Mutations in a minibinder directed at a bacterial UbiD family decarboxylase

A loop glutamine lay at the heart of the site on this bacterial UbiD family decarboxylase, between a helical surface and a short strand. The starting design was a 63-residue minibinder. All structures and outcomes were computed, and none was measured experimentally.

Target sequence: MKLFQKLKETEDPVKRRALFVALLSGECEKTCGEMPIVVGGEALEIYTQGGYTTGDIDLKGPKDCMEGILKEWGFSKKGRLWFNPDLDIYIDWLGAELDEGPEAAKRTNTVVLDKDLTIRIISVEDLIIDRLNAAKWWKDTDSLMWAEVLVRVKEATGQEIDVEYLRKRATQEGLEELLQKVLKDR

Starting binder sequence: MSLVDKIVERTKELVKFAREAIKSGKFELLFASSEDENKVFVMIKDKEDGKIYLVLSDIPKKR

Structure prediction before any mutation:
């Protein structure tokens, strides 16, 4: 069976990236017992179902395992970027573990795309903090807007927002003022 | 109307349809988006297994 048959048939780049991550995650779990974690812009793309779109798949996870699989799958490497232009897939490996620490790792979500096609993804709360970090420390002004989108979507869907956790994380990372801006209507 | 406001208002509109589809109380609604005028894409969390599922649903026609 061709591993990439379904991927080649998927024309929507948002769906293609998610499907690819699920394929990589399944192979990582089988090979080394761990799944990569979707973070950054790819996580935002998934949680907004393409409201935000990314150029790269931002991942954390077991470096040697992921790189071995990517090499076997015909990806080339340039710096930390792995790419396969035939598949139109670009991967940015950002580290072994979530920068936010072990509580963030416990908060990760599992997204099921289909039978045996799953993705491990950063929590929405930790993604909000990630976007505030981008806005403050890397001067990515659009990231403040996307943090607000994530908050307002949780409200619109009736989800509870873990404000205590957000404030704890914001205090630890010097983001209190930006978090207050995003939560101002609360 | 800001981009944030547009996204939020669209989400609220689609949530109405998604809640009708999630009648059992077994699922938490996480997101809804429109793939086209007849379909809503729904992201739900199964409260029993804690996993997130992506579901395509029909948008009920209203007059």
């Amino acid at each position: 069976m061709k591993l990439f048959q379904k991927l080649k048939e998927t024309e929507d780049p948002v769906k293609r990236r998610a499907l690819f991550v699920a394929l990589l995650s399944g192979e990582c779990e089988k090979t080394c017992g761990e799944m990569p974690i979707v973070v950054g812009g790819e996580a935002l793309e998934i949680y907004t179902q393409g409201g935000y779109t990314t150029g790269d798949i931002d991942l954390k996870g077991p470096k040697d395992c992921m790189e071995g699989i990517l090499k076997e799958w015909g990806f080339s490497k340039k710096g930390r970027l792995w790419f396969n232009p035939d598949l139109d897939i670009y991967i940015d490996w950002l580290g072994a573990e979530l920068d936010e620490g072990p509580e963030a790792a416990k908060r990760t979500n599992t997204v099921v795309l289909d039978k045996d096609l799953t993705i491990r993804i950063i929590s929405v709360e930790d993604l909000i903090i990630d976007r505030l970090n981008a806005a403050k420390w890397w001067k990515d002004t659009d990231s403040l807007m996307w943090a607000e989108v994530l908050v307002r979507v949780k409200e619109a869907t009736g989800q509870e927002i873990d404000v205590e956790y957000l404030r704890k994380r914001a205090t630890q990372e010097g983001l209190e003022e930006l978090l207050q801006k995003v939560l101002k209507d609360r | 109307m800001s981009l944030v406001d547009k996204i939020v208002e669209r989400t609220k509109e689609l949530v109405k349809f998604a809640r009708e589809a999630i009648k059992s109380g077994k699922f938490e609604l996480l997101f809804a988006s429109s793939e086209d005028e007849n379909k809503v894409f729904v992201m739900i969390k199964d409260k029993e297994d804690g996993k997130i599922y992506l579901v395509l649903s029909d948008i009920p026609k209203k007059r």

That glutamine, target Gln49, was covered by binder Phe31, Phe41 and Met43. The binder's first helix lay along target Met145 to Thr157, and its third strand paired with target Thr110 and Val112. Each variant was made from, and compared with, the best design so far, termed the incumbent. All mutations were in the binder.

Bearing Val8Tyr, Arg19Met and Met43Val, the binder was predicted to bind less strongly. In the first helix, Val8 had rested on target Arg152 and Arg19 had grazed Ala156 to Gly158; in the second strand, Met43 had reached target Ile46, Tyr47 and Gln49. Valine may have been too short to replace methionine, but no reliable pose emerged to test that idea.

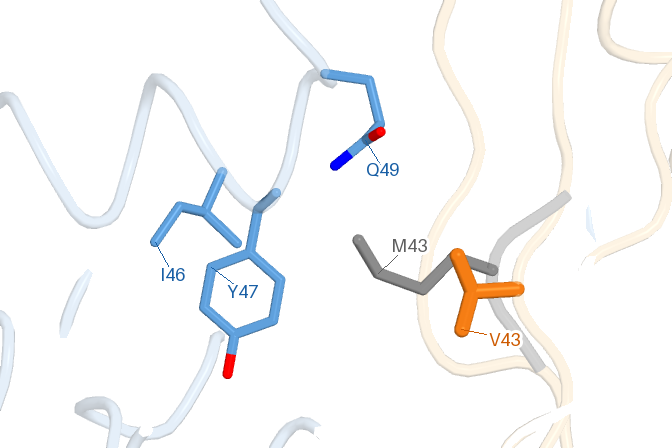
Met43Val laid onto the earlier pose, with the old side chain gray, the new one orange, and target Ile46, Tyr47 and Gln49 blue. Only one of the repeated predictions is pictured each time, with dashes for its possible hydrogen bonds; the text goes by what most predictions agree on, which may be fewer bonds.

With Glu35Tyr and Met43Phe, predicted affinity decreased relative to the incumbent. Tyrosine could not retain the salt bridge from the loop residue Glu35 to target Lys15, and phenylalanine put a rigid ring where flexible methionine had fitted. Either might have been responsible, and the complex could not be modelled confidently.

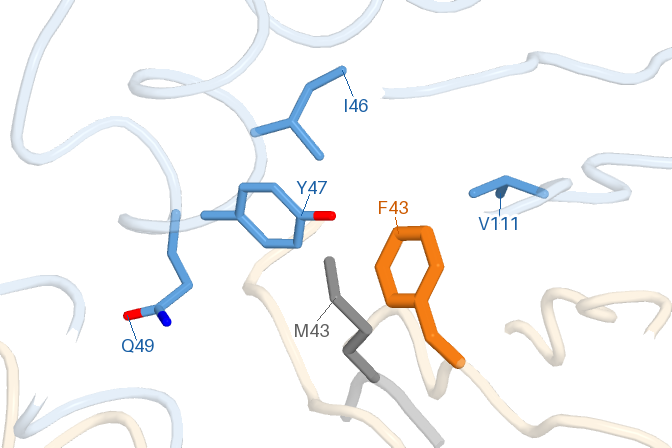
Met43Phe with target Ile46, Tyr47, Gln49 and Val111.

When Thr11Ser, Leu29Ile and Phe31Trp were introduced, predicted binding improved. In the first strand, Trp31 kept the packing against target Thr48, Gln49 and Val153 and added a hydrogen bond to the Thr48 backbone, which a phenylalanine ring cannot donate. Helical Ser11 settled against target Val153, which threonine had only brushed. Ile29 gave up target Thr157 for a marginal touch on Gln159, against which binder Leu30 no longer packed. No mutation could be credited alone, and all were carried forward.

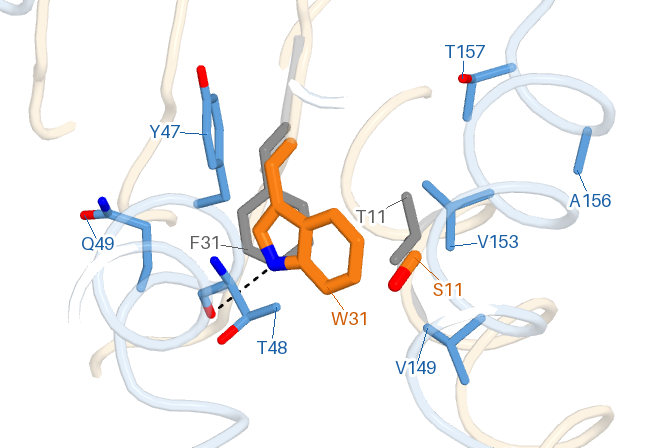
Phe31Trp and Thr11Ser with target Thr48, Gln49, Val153 and neighbouring residues.

The Leu30Gln, Met43Gly and Lys45His variant was predicted to bind far less tightly than the incumbent. Leu30 had hydrogen-bonded through the backbone to target Gln159, while Lys45, in the second strand, had scarcely reached Asn109. Glycine removed the side chain that had covered target Ile46 and Tyr47 and probably also destabilized its strand, although no dependable pose was obtained.

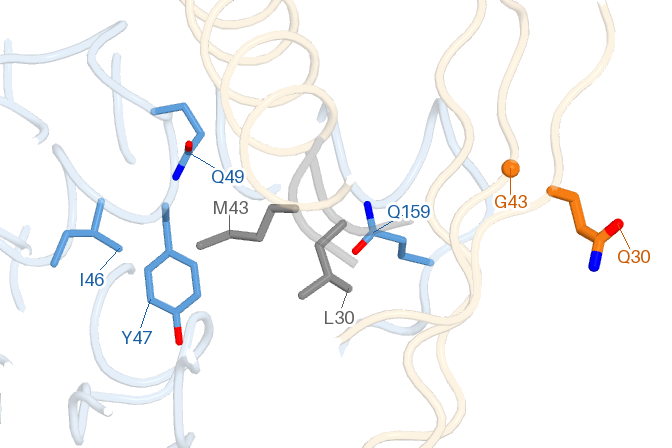
Leu30Gln and Met43Gly laid onto the earlier pose, with target Ile46, Tyr47, Gln49 and Gln159.

Carrying Trp31Met and Glu35Trp, the binder was expected to bind much less strongly. Methionine lacked both the flat ring that had lain on target Thr48, Gln49 and Val153 and its hydrogen-bond donor, while tryptophan removed the charge that had paired with target Lys15. These losses were plausible causes, but the binder's placement was too uncertain to confirm them.

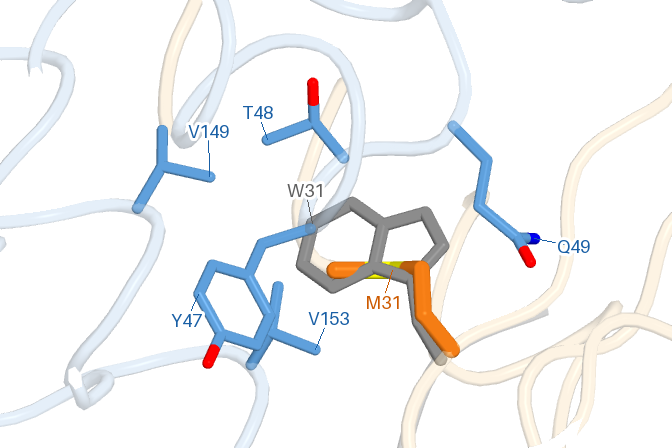
Trp31Met with target Tyr47, Thr48, Gln49, Val149 and Val153.

For Phe41Leu, Ile52Gln and Leu54Ser, computed affinity fell far below that of the incumbent. Phe41, in the second strand, had by then only skimmed target Gln49. In the third strand, however, Ile52 had packed against target Asn109 and Val111 while pairing with the Thr110 and Val112 backbone, and Leu54 had covered Leu113. No credible pose resulted; polar side chains probably suited this hydrophobic strand surface poorly.

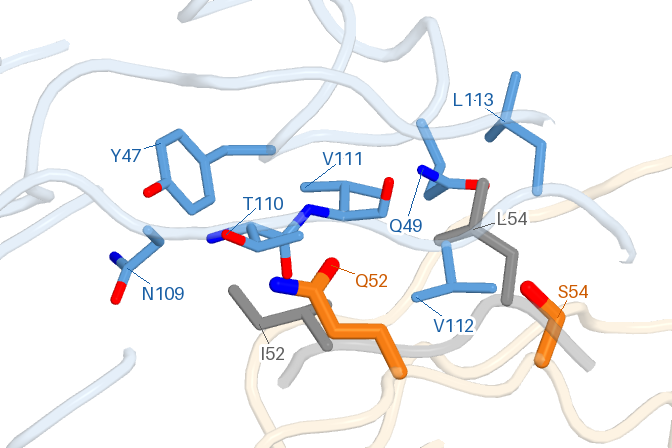
Ile52Gln and Leu54Ser laid onto the earlier pose, with target Tyr47, Gln49 and Asn109 to Leu113.

When Val4Tyr and Phe41His were introduced, predicted binding was greatly weakened. Val4, early in the first helix, had nestled among target Met145, Glu148 and Val149, where a tyrosine ring may have been too bulky. Histidine replaced a residue in only slight contact with target Gln49. Without a trustworthy pose, their effects could not be separated.

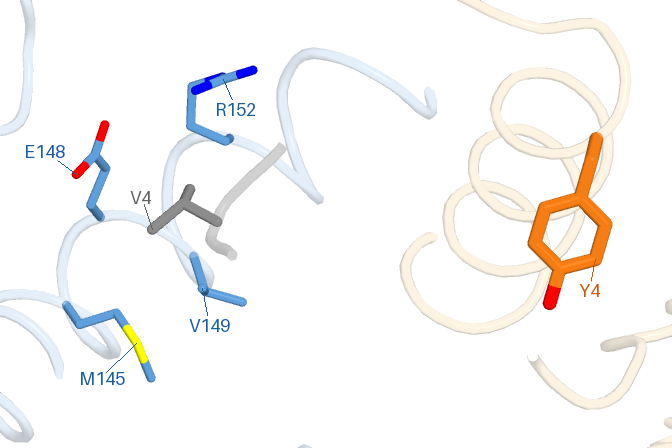
Val4Tyr laid onto the earlier pose, with target Met145, Glu148, Val149 and Arg152.

The Leu3Lys and Phe41Arg variant bound more tightly than the incumbent in the prediction. Helical Lys3 still lay against target Met145, presumably through its aliphatic stem. Arg41 packed along target Gln49 and hydrogen-bonded to its backbone, despite approaching the like charge of target Lys15. A long hydrogen-bond donor thus appeared to suit this polar loop, although Arg41 was not tested alone. Both mutations were retained.

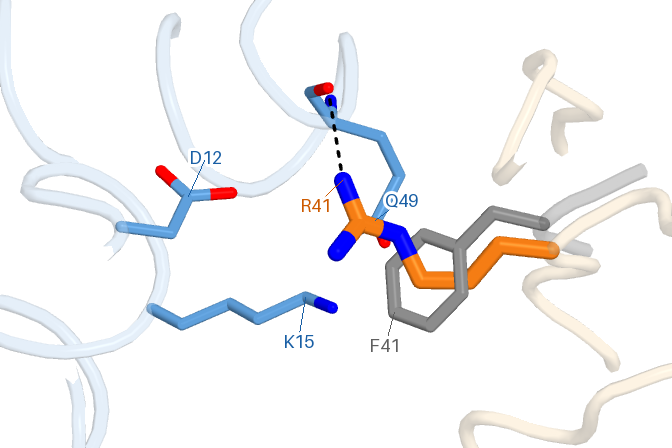
Phe41Arg with target Asp12, Lys15 and Gln49.

Bearing Leu30Tyr and Met43Phe, the binder was predicted to bind far less strongly. Tyr30 exchanged the backbone hydrogen bond to target Gln159 for a hydrogen bond to Asn109 and packing on Val124. Phe43 kept the methionine's partners and added target Val111. Binder Trp31, however, lost its hold on target Thr48 and Gln49 and bonded to the Tyr47 backbone instead. The added rings may have gained their contacts at the expense of this central packing.

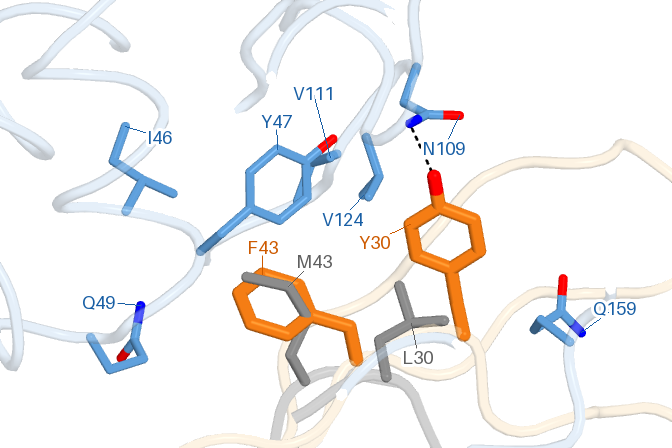
Met43Phe and Leu30Tyr with target Ile46, Tyr47, Gln49, Asn109, Val111, Val124 and Gln159.

With Leu30Ala, Lys45Glu and Tyr53Phe, modelled affinity decreased sharply. Alanine could in principle keep the backbone bond to target Gln159, and phenylalanine kept the third-strand ring that had lain on target Val112. Glutamate reversed a charge at the fringe of the interface, near target Asn109. No reliable pose was found, and the earlier contacts did not explain so large a loss.

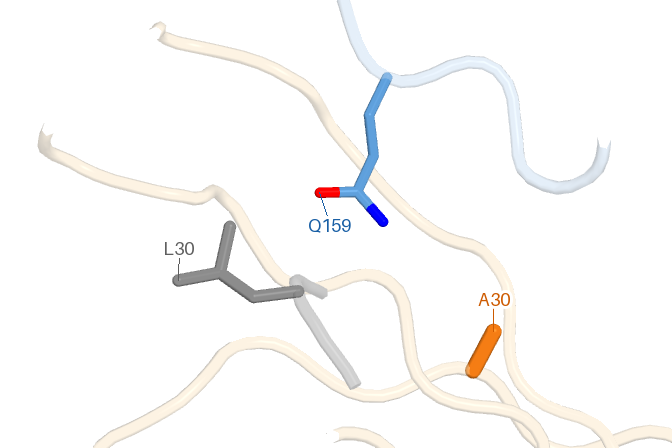
Leu30Ala laid onto the earlier pose, with target Gln159.

When Leu30Tyr and Ser33Ile were introduced, predicted binding was essentially unchanged. The binder shifted, with Tyr30 leaving target Gln159 for Asn109 and Val124. In the same strand, Ile33 packed against target Thr48 and Val153, whereas serine had only grazed Gln49. Binder Trp31 moved from target Thr48 toward the Tyr47 backbone, Val124 and Lys154, and binder Ile7 left target Trp146. Gains and losses apparently balanced, and the incumbent was kept.

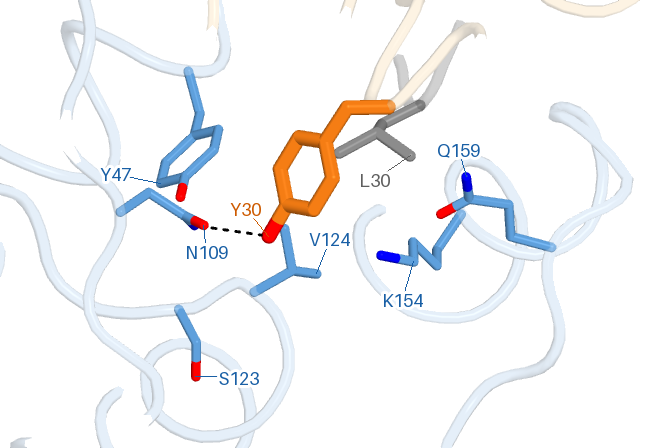
Leu30Tyr, with the old binder laid onto the new pose, beside target Asn109, Val124, Lys154 and Gln159.

The Trp31Phe and Met43Leu variant was predicted to bind more tightly than the incumbent. The restored Phe31 gave up the Thr48 hydrogen bond and the Gln49 contact, but lay among target Tyr47, Thr48, Val149 and Val153, suggesting that the indole's bond was dispensable. Leu43 retained target Ile46, Tyr47 and Gln49. Elsewhere, binder Ile7 gained target Met145, Ile52 gained Tyr47, and Val55 formed a backbone hydrogen bond to Lys15. The pair may have let the surfaces seat more closely, and both mutations were carried forward.

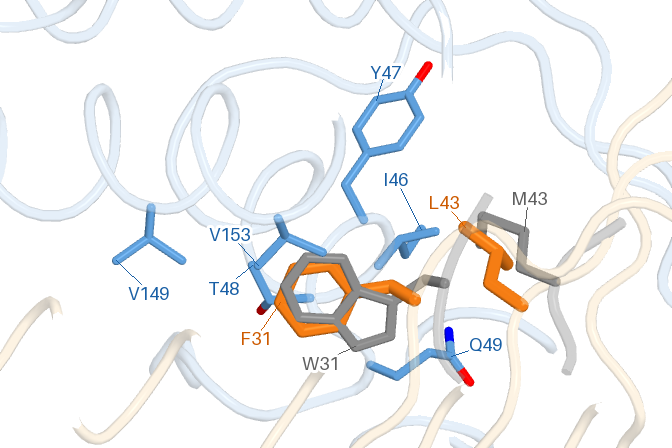
Trp31Phe and Met43Leu with target Ile46 to Gln49, Val149 and Val153.

Carrying Leu43Ile and Leu54Ile, the binder was expected to bind less strongly. Ile43 kept the same partners. Ile54 still touched target Val111 and Leu113 and added Gln49, but lost backbone pairing with Val112. Binder Lys51, Val55 and Leu56 also lost contacts with target Thr110, Lys15 and Leu113, respectively. Branching closer to the backbone may have loosened the third strand's fit.

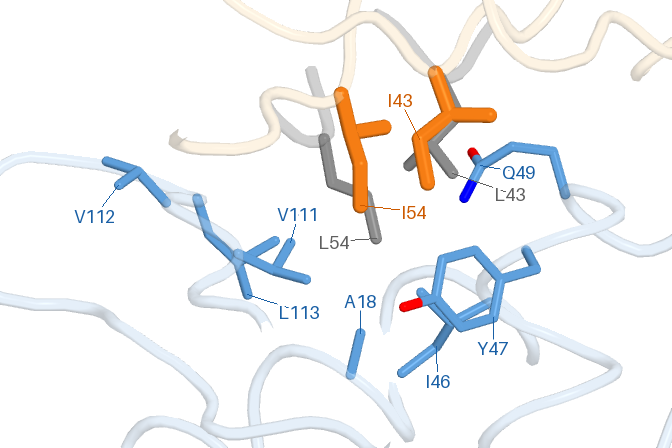
Leu54Ile and Leu43Ile with target Ile46, Tyr47, Gln49 and Val111 to Leu113.

For Asp5Glu and Ser33Ile, predicted affinity dropped far below that of the incumbent. Helical Asp5 had formed a salt bridge with target Arg152, whereas the longer glutamate made no stable contact. Ser33 by now hydrogen-bonded to the target Gln49 backbone, and isoleucine kept only the packing. Binder Ile7, Val8 and Phe31 lost target Met145, Val153 and Tyr47, respectively. New contacts, including a salt bridge from binder Glu35 to target Lys15, evidently did not compensate.

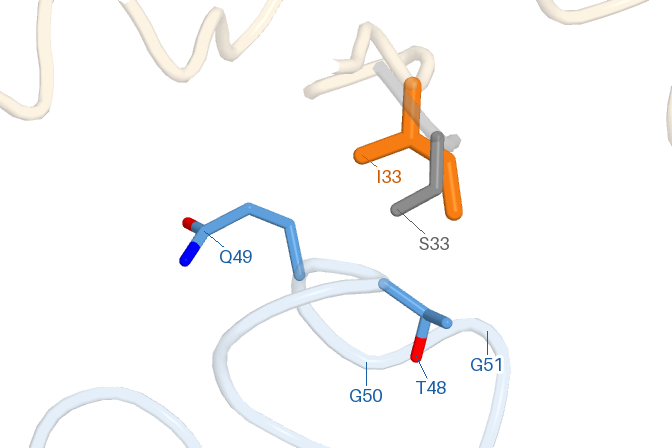
Ser33Ile with target Thr48, Gln49, Gly50 and Gly51.

When Leu30Tyr and Ser33Ile were introduced into this newer incumbent, predicted binding was weakened. The pose shifted again, with Tyr30 trading target Gln159 for Tyr47, Asn109, Val124 and Lys154, and Ile33 trading Gln49 for Thr48 and Val153. Binder Ile7 lost target Met145 and Trp146, and Val8 lost Val153. The previously neutral pair probably cost more here because there was now a Ser33 hydrogen bond and fuller helix packing to forfeit.

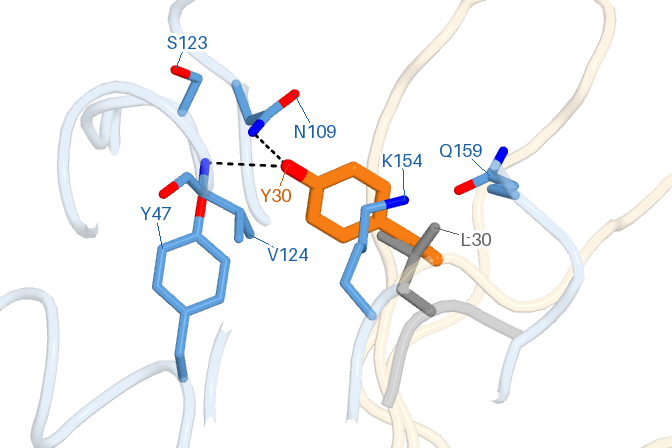
Leu30Tyr, with the old binder laid onto the new pose, beside target Tyr47, Asn109, Val124, Lys154 and Gln159.

The Leu30Tyr, Phe31Trp and Ser33Ile variant was predicted to bind far less tightly than the incumbent. In a shifted pose, Tyr30 again bonded to target Asn109, Ile33 left Gln49, and the same helix contacts were lost. Trp31 bonded to the target Tyr47 backbone and spread over Val124, Leu150, Val153 and Lys154, abandoning Thr48 and Val149. Since only tryptophan distinguished this variant from the preceding one, the larger ring appeared unfavorable in this setting despite its broader contacts.

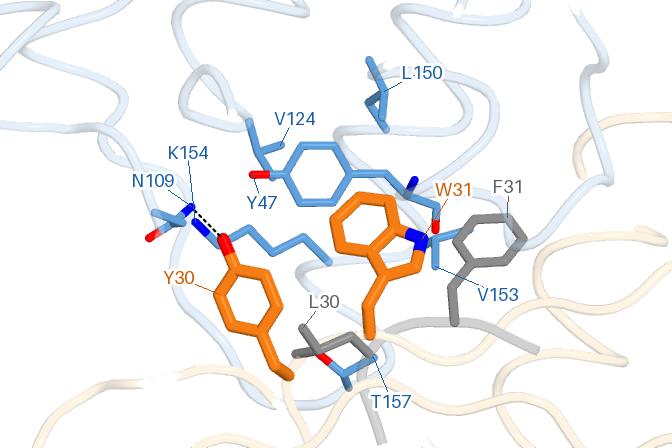
Phe31Trp and Leu30Tyr with target Tyr47, Asn109, Val124, Leu150, Val153, Lys154 and Thr157.

The best design overall was the incumbent established by Trp31Phe and Met43Leu. It differed from the start by Leu3Lys, Thr11Ser, Leu29Ile, Phe41Arg and Met43Leu, had a confidently modelled interface, and was predicted to bind far more strongly.

Final binder sequence: MSKVDKIVERSKELVKFAREAIKSGKFEILFASSEDENKVRVLIKDKEDGKIYLVLSDIPKKR

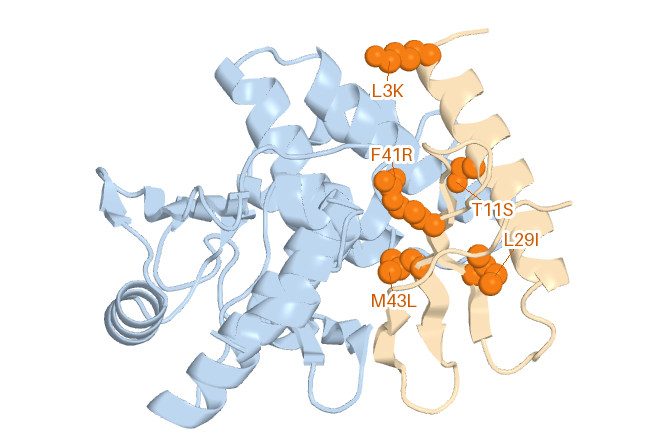
The final complex, with the target pale blue, the binder pale orange and side chains that differ from the start as orange spheres.

Taken together, the predictions favored a closely fitted hydrophobic centre, with phenylalanine at binder position 31 against target Tyr47, Thr48, Val149 and Val153, and leucine at 43 against Ile46, Tyr47 and Gln49. Binder Ile52 and Leu54 supplied nonpolar packing and backbone pairing along target Asn109 to Leu113, while compact Val4, Ile7, Val8 and Ser11 fitted the target helix from Met145 to Val153. Around this centre, the predictions favored well-placed polar groups: binder Ser33 and Arg41 bonding to the target Gln49 backbone, Arg41 also pairing with target Asp12 in the final model, and binder Asp5 pairing with target Arg152. Because mutations were tested in groups, these assignments remained largely inferences. The predictions argued against extra rings at binder positions 4, 8, 30 and 43, glycine or β-branched residues at 43, polar replacements at 52 and 54, and new contacts bought by displacing the helix or loosening the strand pairing.